Engineer: How does a small helical protein grip exposed beta strands where greasy side chains lie among charged ones? That is the problem posed by FabZ, the 3-hydroxyacyl-[acyl-carrier-protein] dehydratase from Burkholderiales.

The target sequence is: MNTVTQQEIDVAGICRRLPHRYPFLMIDRVLRHGDGEAVAVKSVSANEWYFQGHFPGHPVLPGVLIGEAMAQTSAFVGDDAGDGMGRAYLVSIHLQLKAPVVPGDQLELSARCIKRFGAMMRISARAEVRGEVVATADLTVASEPA

The starting minibinder is: SPNPERFRRLAERQFERIRREVEREGRLTPSVRRQIQQGLDLFVDDVEDPELRALARELRKQLKRLLKELEEMTGEN

This is the structural model for those sequences.
Amino acid sequence: MNTVTQQEIDVAGICRRLPHRYPFLMIDRVLRHGDGEAVAVKSVSANEWYFQGHFPGHPVLPGVLIGEAMAQTSAFVGDDAGDGMGRAYLVSIHLQLKAPVVPGDQLELSARCIKRFGAMMRISARAEVRGEVVATADLTVASEPA
Amino acid sequence: SPNPERFRRLAERQFERIRREVEREGRLTPSVRRQIQQGLDLFVDDVEDPELRALARELRKQLKRLLKELEEMTGEN
């Protein structure tokens, strides 16, 4: 029996664990979480505010927001479901963008903790659209108890 | 955005927690040894950012010195 939880977390559950809110909450649903890994999804809607400026006539999801979505996904790799909202910090991110993401895409984000020391974790993250990798990242994140 | 100073502070806080645990227990417990190995695994210089690479190298050295100090304190080698 594997210890990864297949129980999904809806946006209400995400908001209980993350302090992020509109317009900076990037992930819509967590599909899997725990045991050092997490998978979340983001629907990329034509209605999102940043498309007004990025770019007029040519909407493309800003790459830095893909990185932010990966960081938000990484908050669910741990098994600390009973702790309230702690403060999580992105210490570093090395992001490689492979393909553009446009309105109508659904972004699947995966994160895996590859190293841990105390409150610090190194995360390998990936973003996919229709099974194709559109971005990868190596993150270092840290959390502090509330 | 990345904050190397916060990373350093969190690492040093964990080093202090480890020191306090060993002082309380009087020995290098399996938990402490596991934590030290995790830190040594984390503080490798395989990141692209030169500042973080240098910091990781520095913190790894600090952790090795801490281990040596704790072994001397407890009489374990």

Analyst: Every structure and outcome here is a computed prediction, and none comes from an assay. The binder has 77 residues, so any higher number belongs to the target. Initially, helix 1 lies across Y89, V91, F117 and M120, helix 2 also meets F117 and M120, and the following loop reaches R122 and H94. Each mutant is compared with the reference, the best design so far.

Engineer: What is the predicted net effect of A11L/L52R on binding?

Analyst: Essentially none, so the reference stays. In helix 1, position 11 trades M120 for F117. In helix 3, position 52 leaves S92 and forms a salt bridge with D138, but lies near the positive R122, which may cancel the benefit. The binder shifts, moving F43 from F117 to T140.

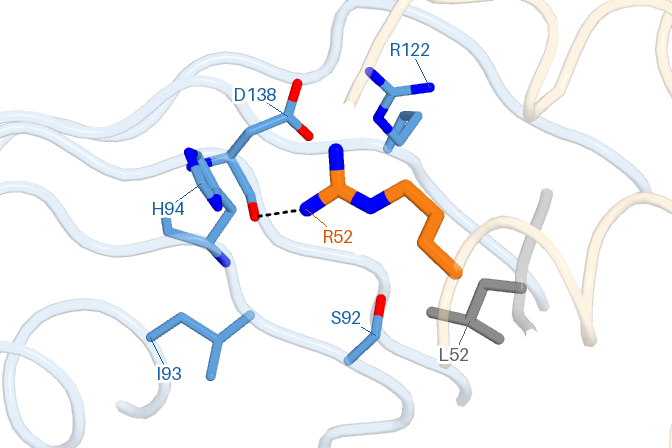
L52R near target S92, R122 and D138, with the old side chain gray, the new one orange and target residues blue. These views use one predicted model apiece and draw its polar contacts as dashes; the text goes by what most predictions agree on, which may be fewer bonds.

Engineer: How does Q14R/F15A/V44A affect modelled binding strength?

Analyst: Predicted strength falls sharply. In the reference, Q14 and F15 of helix 1 rest against F117, Q14 also meets G118, and loop residue V44 grazes K115 and R122. The mutant has no reliable placement. Lost packing or added positive charge near a basic patch could be responsible.

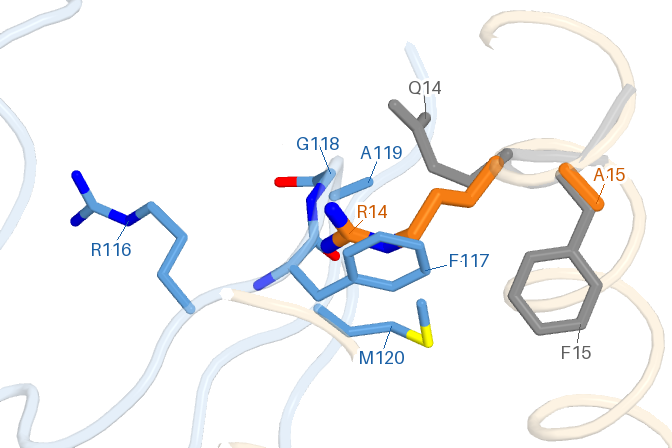
Q14R/F15A laid onto the earlier pose, near target F117 and G118.

Engineer: Would Q38Y/L42D be expected to raise or lower binding?

Analyst: Lower it greatly, by prediction. In helix 2, Q38 only brushes R116 and F117, whereas L42 sits against F117 and M120. No convincing complex emerges, plausibly because burying aspartate against those nonpolar side chains costs it its water.

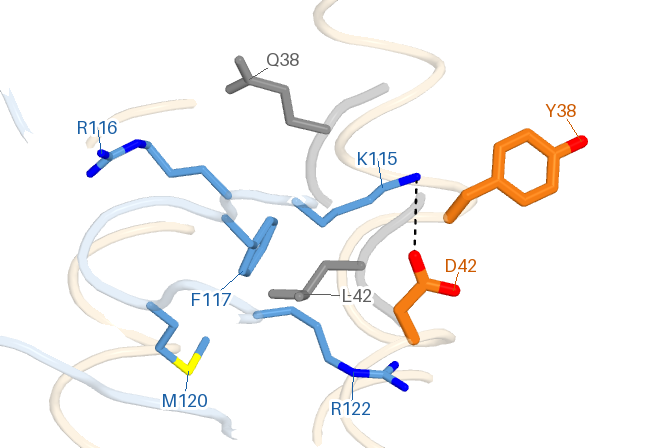
Q38Y/L42D with target R116, F117 and M120.

Engineer: Is F7E/R13H expected to hold the target more firmly?

Analyst: No, far less firmly in the prediction, with no dependable pose. Helix 1 gives up both the ring covering V91, M120 and T140 and the arginine paired with E144. Either loss could matter.

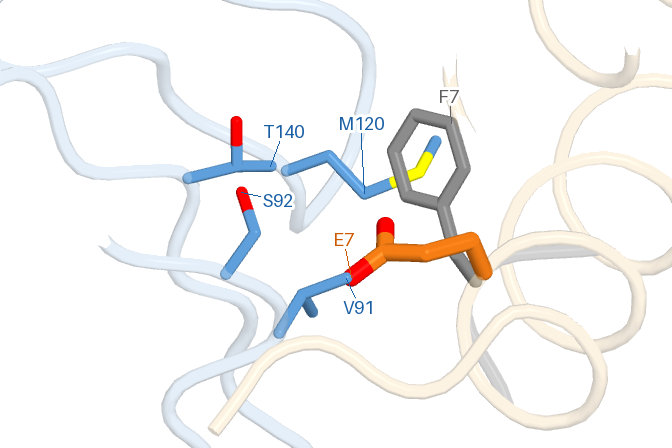
F7E laid onto the earlier pose, near target V91, M120 and T140.

Engineer: Is Q35R/L42F better, worse or equivalent?

Analyst: A better binder, as modelled, and the new reference. Leucine at 42 touches F117 and M120; phenylalanine keeps both and adds K115, R116, M121 and R122. Its broad ring probably fills the space across these strands more fully. Position 35, also in helix 2, just grazes F117 either way, so the contacts point to F42, though its effect is not isolated.

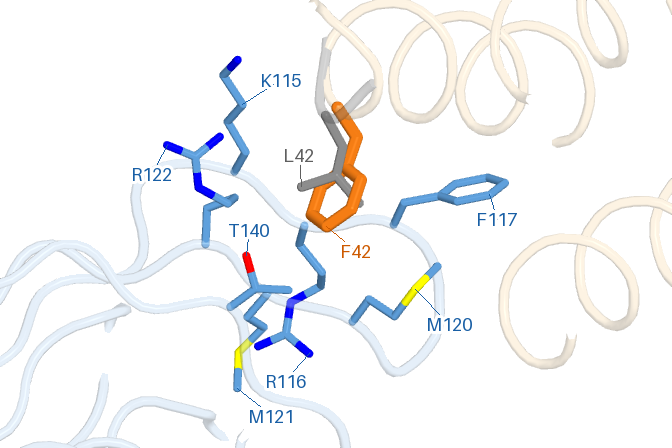
L42F among target K115, F117, M120 and R122.

Engineer: What does F42D/E48H do to computed binding overall?

Analyst: A large net loss is predicted. F42's ring gives way to a short acid, and the loop glutamate lying against H94 is replaced too. The new contacts are uncertain, but the result echoes the earlier aspartate at 42.

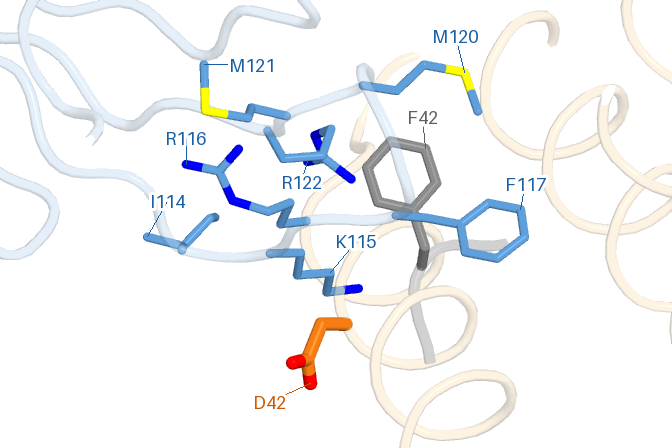
F42D laid onto the earlier pose, near target F117, M120 and R122.

Engineer: Identify the impact of G39A/F42Y.

Analyst: Computed binding strength decreases steeply, and the binder finds no clear seat. Both additions to helix 2 are small: a methyl where G39 skims F117, and a hydroxyl on the closely surrounded ring at 42. Either might crowd the interface.

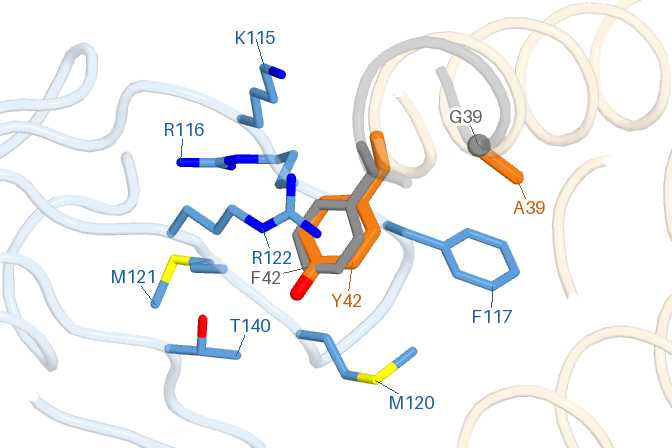
G39A/F42Y with target F117, M120 and R122.

Engineer: Is P2E/A56L/K64E predicted to raise or lower binding?

Analyst: Raise it, most likely, and all three substitutions carry forward. Their own contacts explain little. Position 2 loses a faint touch on V91, while in helix 3, L56 now brushes R122 and position 64 stays off the target. Elsewhere, N3 gains packing against Y89 and a hydrogen bond to the L90 backbone, and A11 regains contact with M120. Helix 1 may be seated better.

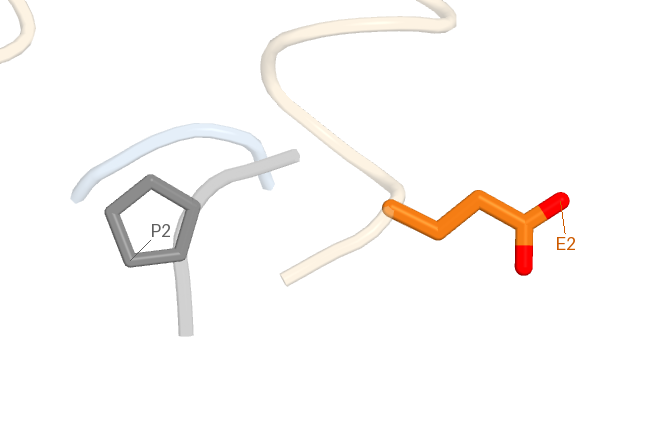
P2E, with the old binder laid onto the new pose and no target residue close enough to draw.

Engineer: Is the target bound more firmly with F42I/F43W, as modelled?

Analyst: No, much less firmly by prediction, without a trustworthy pose. Both helix 2 phenylalanines contact F117 in the reference, and F42 also makes a backbone hydrogen bond with R122. Branched isoleucine may cover that site poorly, or tryptophan may be too bulky next door.

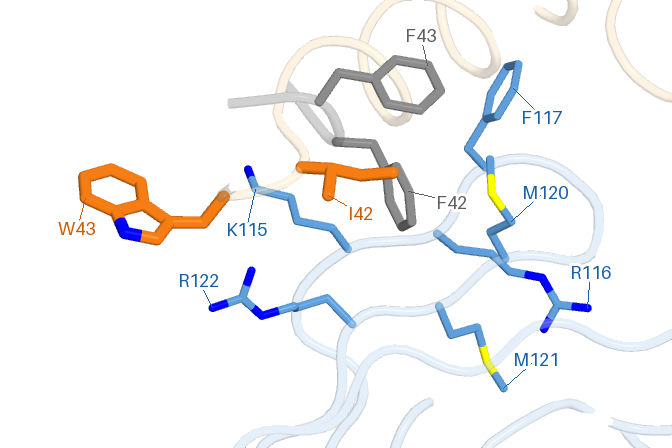
F42I/F43W with target F117, M120 and R122.

Engineer: Evaluate F15I/F42Y against the reference.

Analyst: A worse binder, as computed. I15 still meets F117, and Y42 keeps the phenylalanine's packing partners, but the backbone hydrogen bond with R122 disappears, as does N3's contact with Y89. The hydroxyl may disturb the fit. Since tyrosine can dock here, G39A becomes a suspect in the earlier, larger loss.

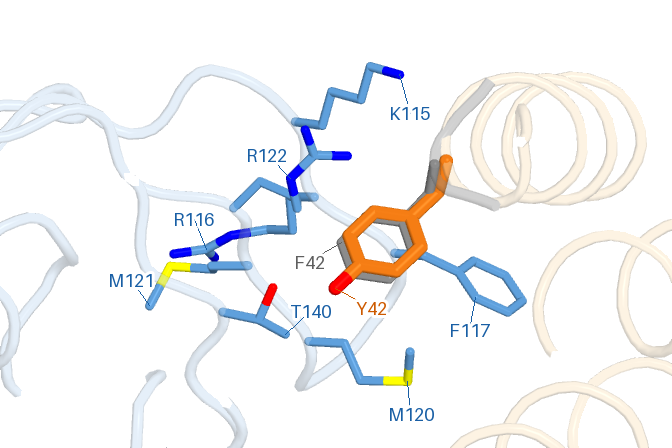
F42Y among target K115, F117, M120 and R122.

Engineer: What is the net effect of R6L/L10Y?

Analyst: A predicted loss in binding. In helix 1, R6 lies against Y89 and pairs with E144; leucine exchanges both for V91. Y10 keeps L10's partners, M120 and E144, adds V91 and A142, and hydrogen-bonds to E144. Yet N3 loses Y89 and L90, and A11 loses M120. The local gains seem to come at the expense of the rest of the helix.

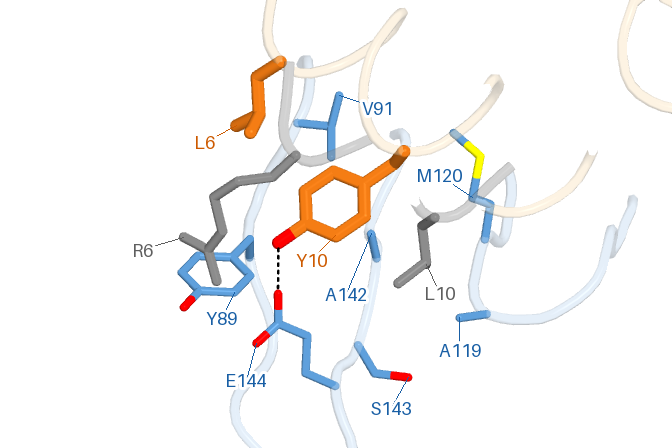
R6L/L10Y with target Y89, V91, M120 and E144.

Engineer: What happens to computed binding strength with F42K/V44L/D49E?

Analyst: It is expected to drop heavily, and no pose is convincing. In the reference loop, V44 makes a backbone hydrogen bond with R122 and D49 brushes S92. Lysine at 42 would replace the ring with a positive charge beside K115 and R122, a plausible cause, though the loop substitutions may contribute.

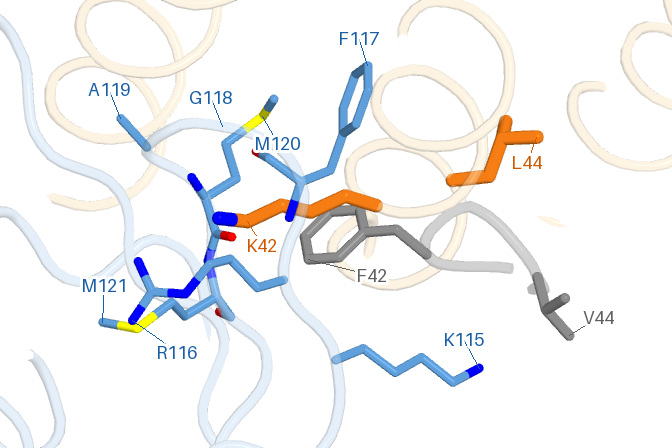
F42K/V44L laid onto the earlier pose, near target K115, F117 and M120.

Engineer: Would F7L/A11V/R35K be expected to move binding up or down?

Analyst: Down, most likely. L7 retains M120 but misses V91 and T140, and N3 loses Y89. V11 still meets M120, and K35 grazes F117 as arginine does. This suggests that position 7 needs reach as well as nonpolar character.

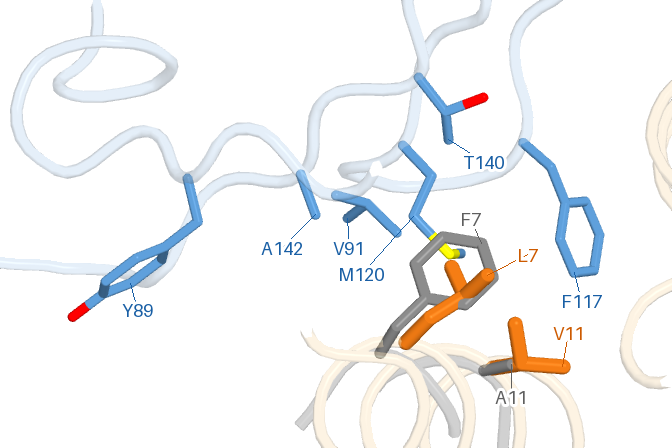
F7L/A11V with target V91, M120 and T140.

Engineer: Does F7Q/G39V give a firmer hold in the modelled complex?

Analyst: No, a far weaker one is predicted, with the placement unresolved. Glutamine offers a polar amide where the ring covers V91, M120 and T140, and valine adds bulk where glycine passes F117. Both could hurt.

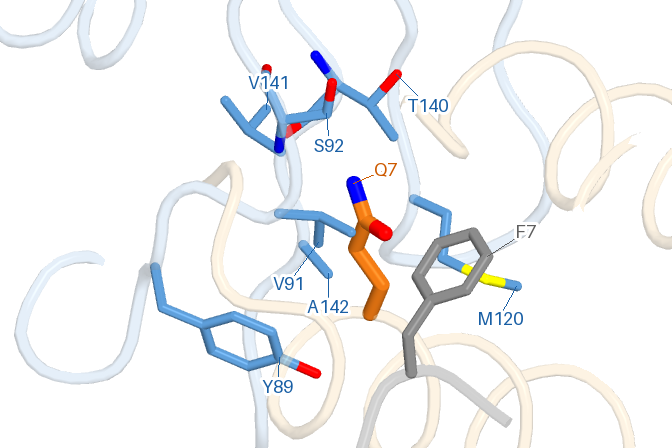
F7Q laid onto the earlier pose, near target V91, M120 and T140.

Engineer: How does G39F/F42E/E48Y rate as a binder?

Analyst: Far worse, as modelled, with no reliable new contacts. It enlarges position 39 beside F117, charges position 42 and changes the loop residue against H94. Aromatic rings added elsewhere apparently cannot stand in for the one at 42.

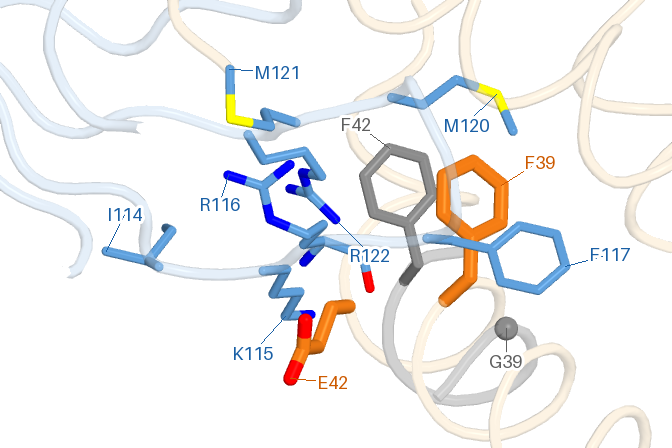
G39F/F42E laid onto the earlier pose, near target K115, F117 and R122.

Engineer: What net change comes with F15I/F42H?

Analyst: A large predicted loss in binding, and no settled pose. Both original rings contact F117, with F42 extending to M120 and R122. The same F15I still docks alongside Y42, so histidine probably causes the extra damage, being smaller and more polar than phenylalanine.

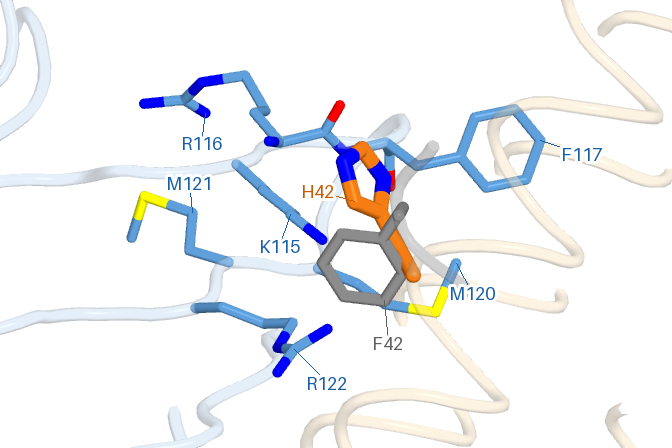
F42H laid onto the earlier pose, near target F117, M120 and R122.

Engineer: Identify the impact of F7Y/F15L/L52V.

Analyst: Modelled binding strength decreases. Y7 keeps V91, M120 and T140, and L15 keeps F117. The shorter V52 still brushes S92 but loses light touches on V91 and T140, while E48 gains a hydrogen bond to H94. These small differences do not clearly explain the decline.

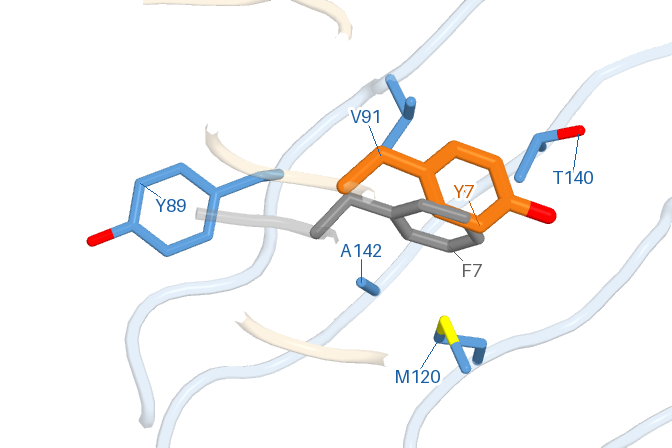
F7Y with target V91, M120 and T140.

Engineer: Would P4L/F15M be expected to raise or lower binding?

Analyst: Raise it, by prediction, so this becomes the reference. L4 lightly touches V91, where proline has no lasting contact, and M15 gives up phenylalanine's contact with F117. The contacts hardly account for the gain; an effect on the shape of helix 1 is possible.

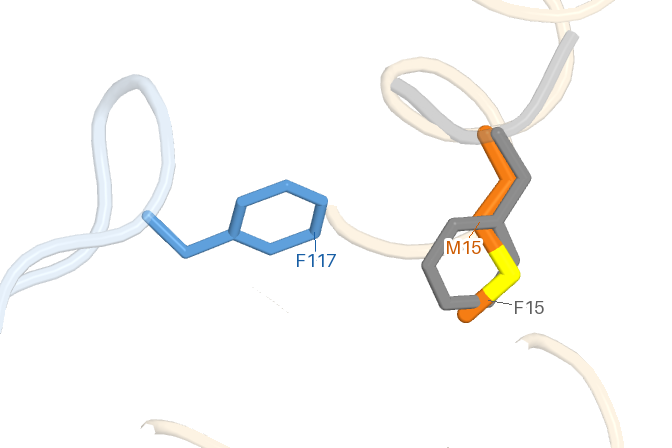
F15M with target F117.

Engineer: Which design is best overall?

Analyst: That one, carrying P2E/P4L/F15M/Q35R/L42F/A56L/K64E. It is predicted to bind far better than the start, with a confidently modelled interface.

Its sequence is: SENLERFRRLAERQMERIRREVEREGRLTPSVRRRIQQGLDFFVDDVEDPELRALLRELRKQLERLLKELEEMTGEN

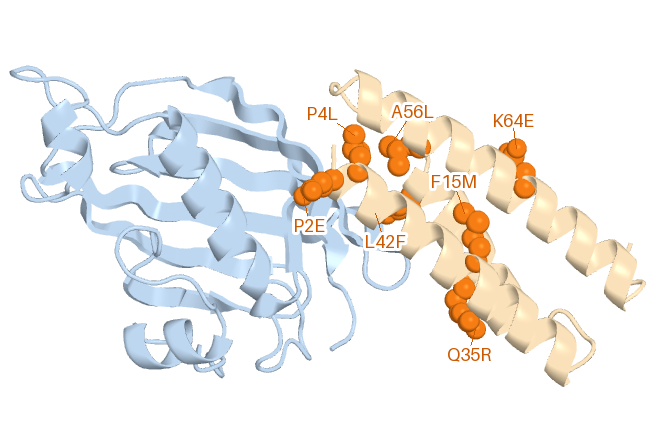
The whole final complex, target pale blue and binder pale orange, with side chains that differ from the start as orange spheres.

Engineer: What does this target want from a binder?

Analyst: The predictions favor two phenylalanine anchors: F42 spanning the strands that carry F117 and M120, and F7 over V91, M120 and T140. Around them, nonpolar L10 and A11 cover M120, while Q14, I18 and F43 surround F117. Position 15 need not be aromatic.

Polar partners line the rim. N3 hydrogen-bonds to the L90 backbone, R6 pairs with E144, D46 pairs with K115 and R122, and D49 hydrogen-bonds to S92. Backbone hydrogen bonds link D41 to K115, and F42 and V44 to R122.

The predictions disfavor charged or polar replacements at either anchor, and even mutants with tyrosine there fare worse. They also favor keeping glycine at 39, though every mutant enlarging it alters an anchor too. Because the substitutions come in groups, these preferences for single positions remain inferences.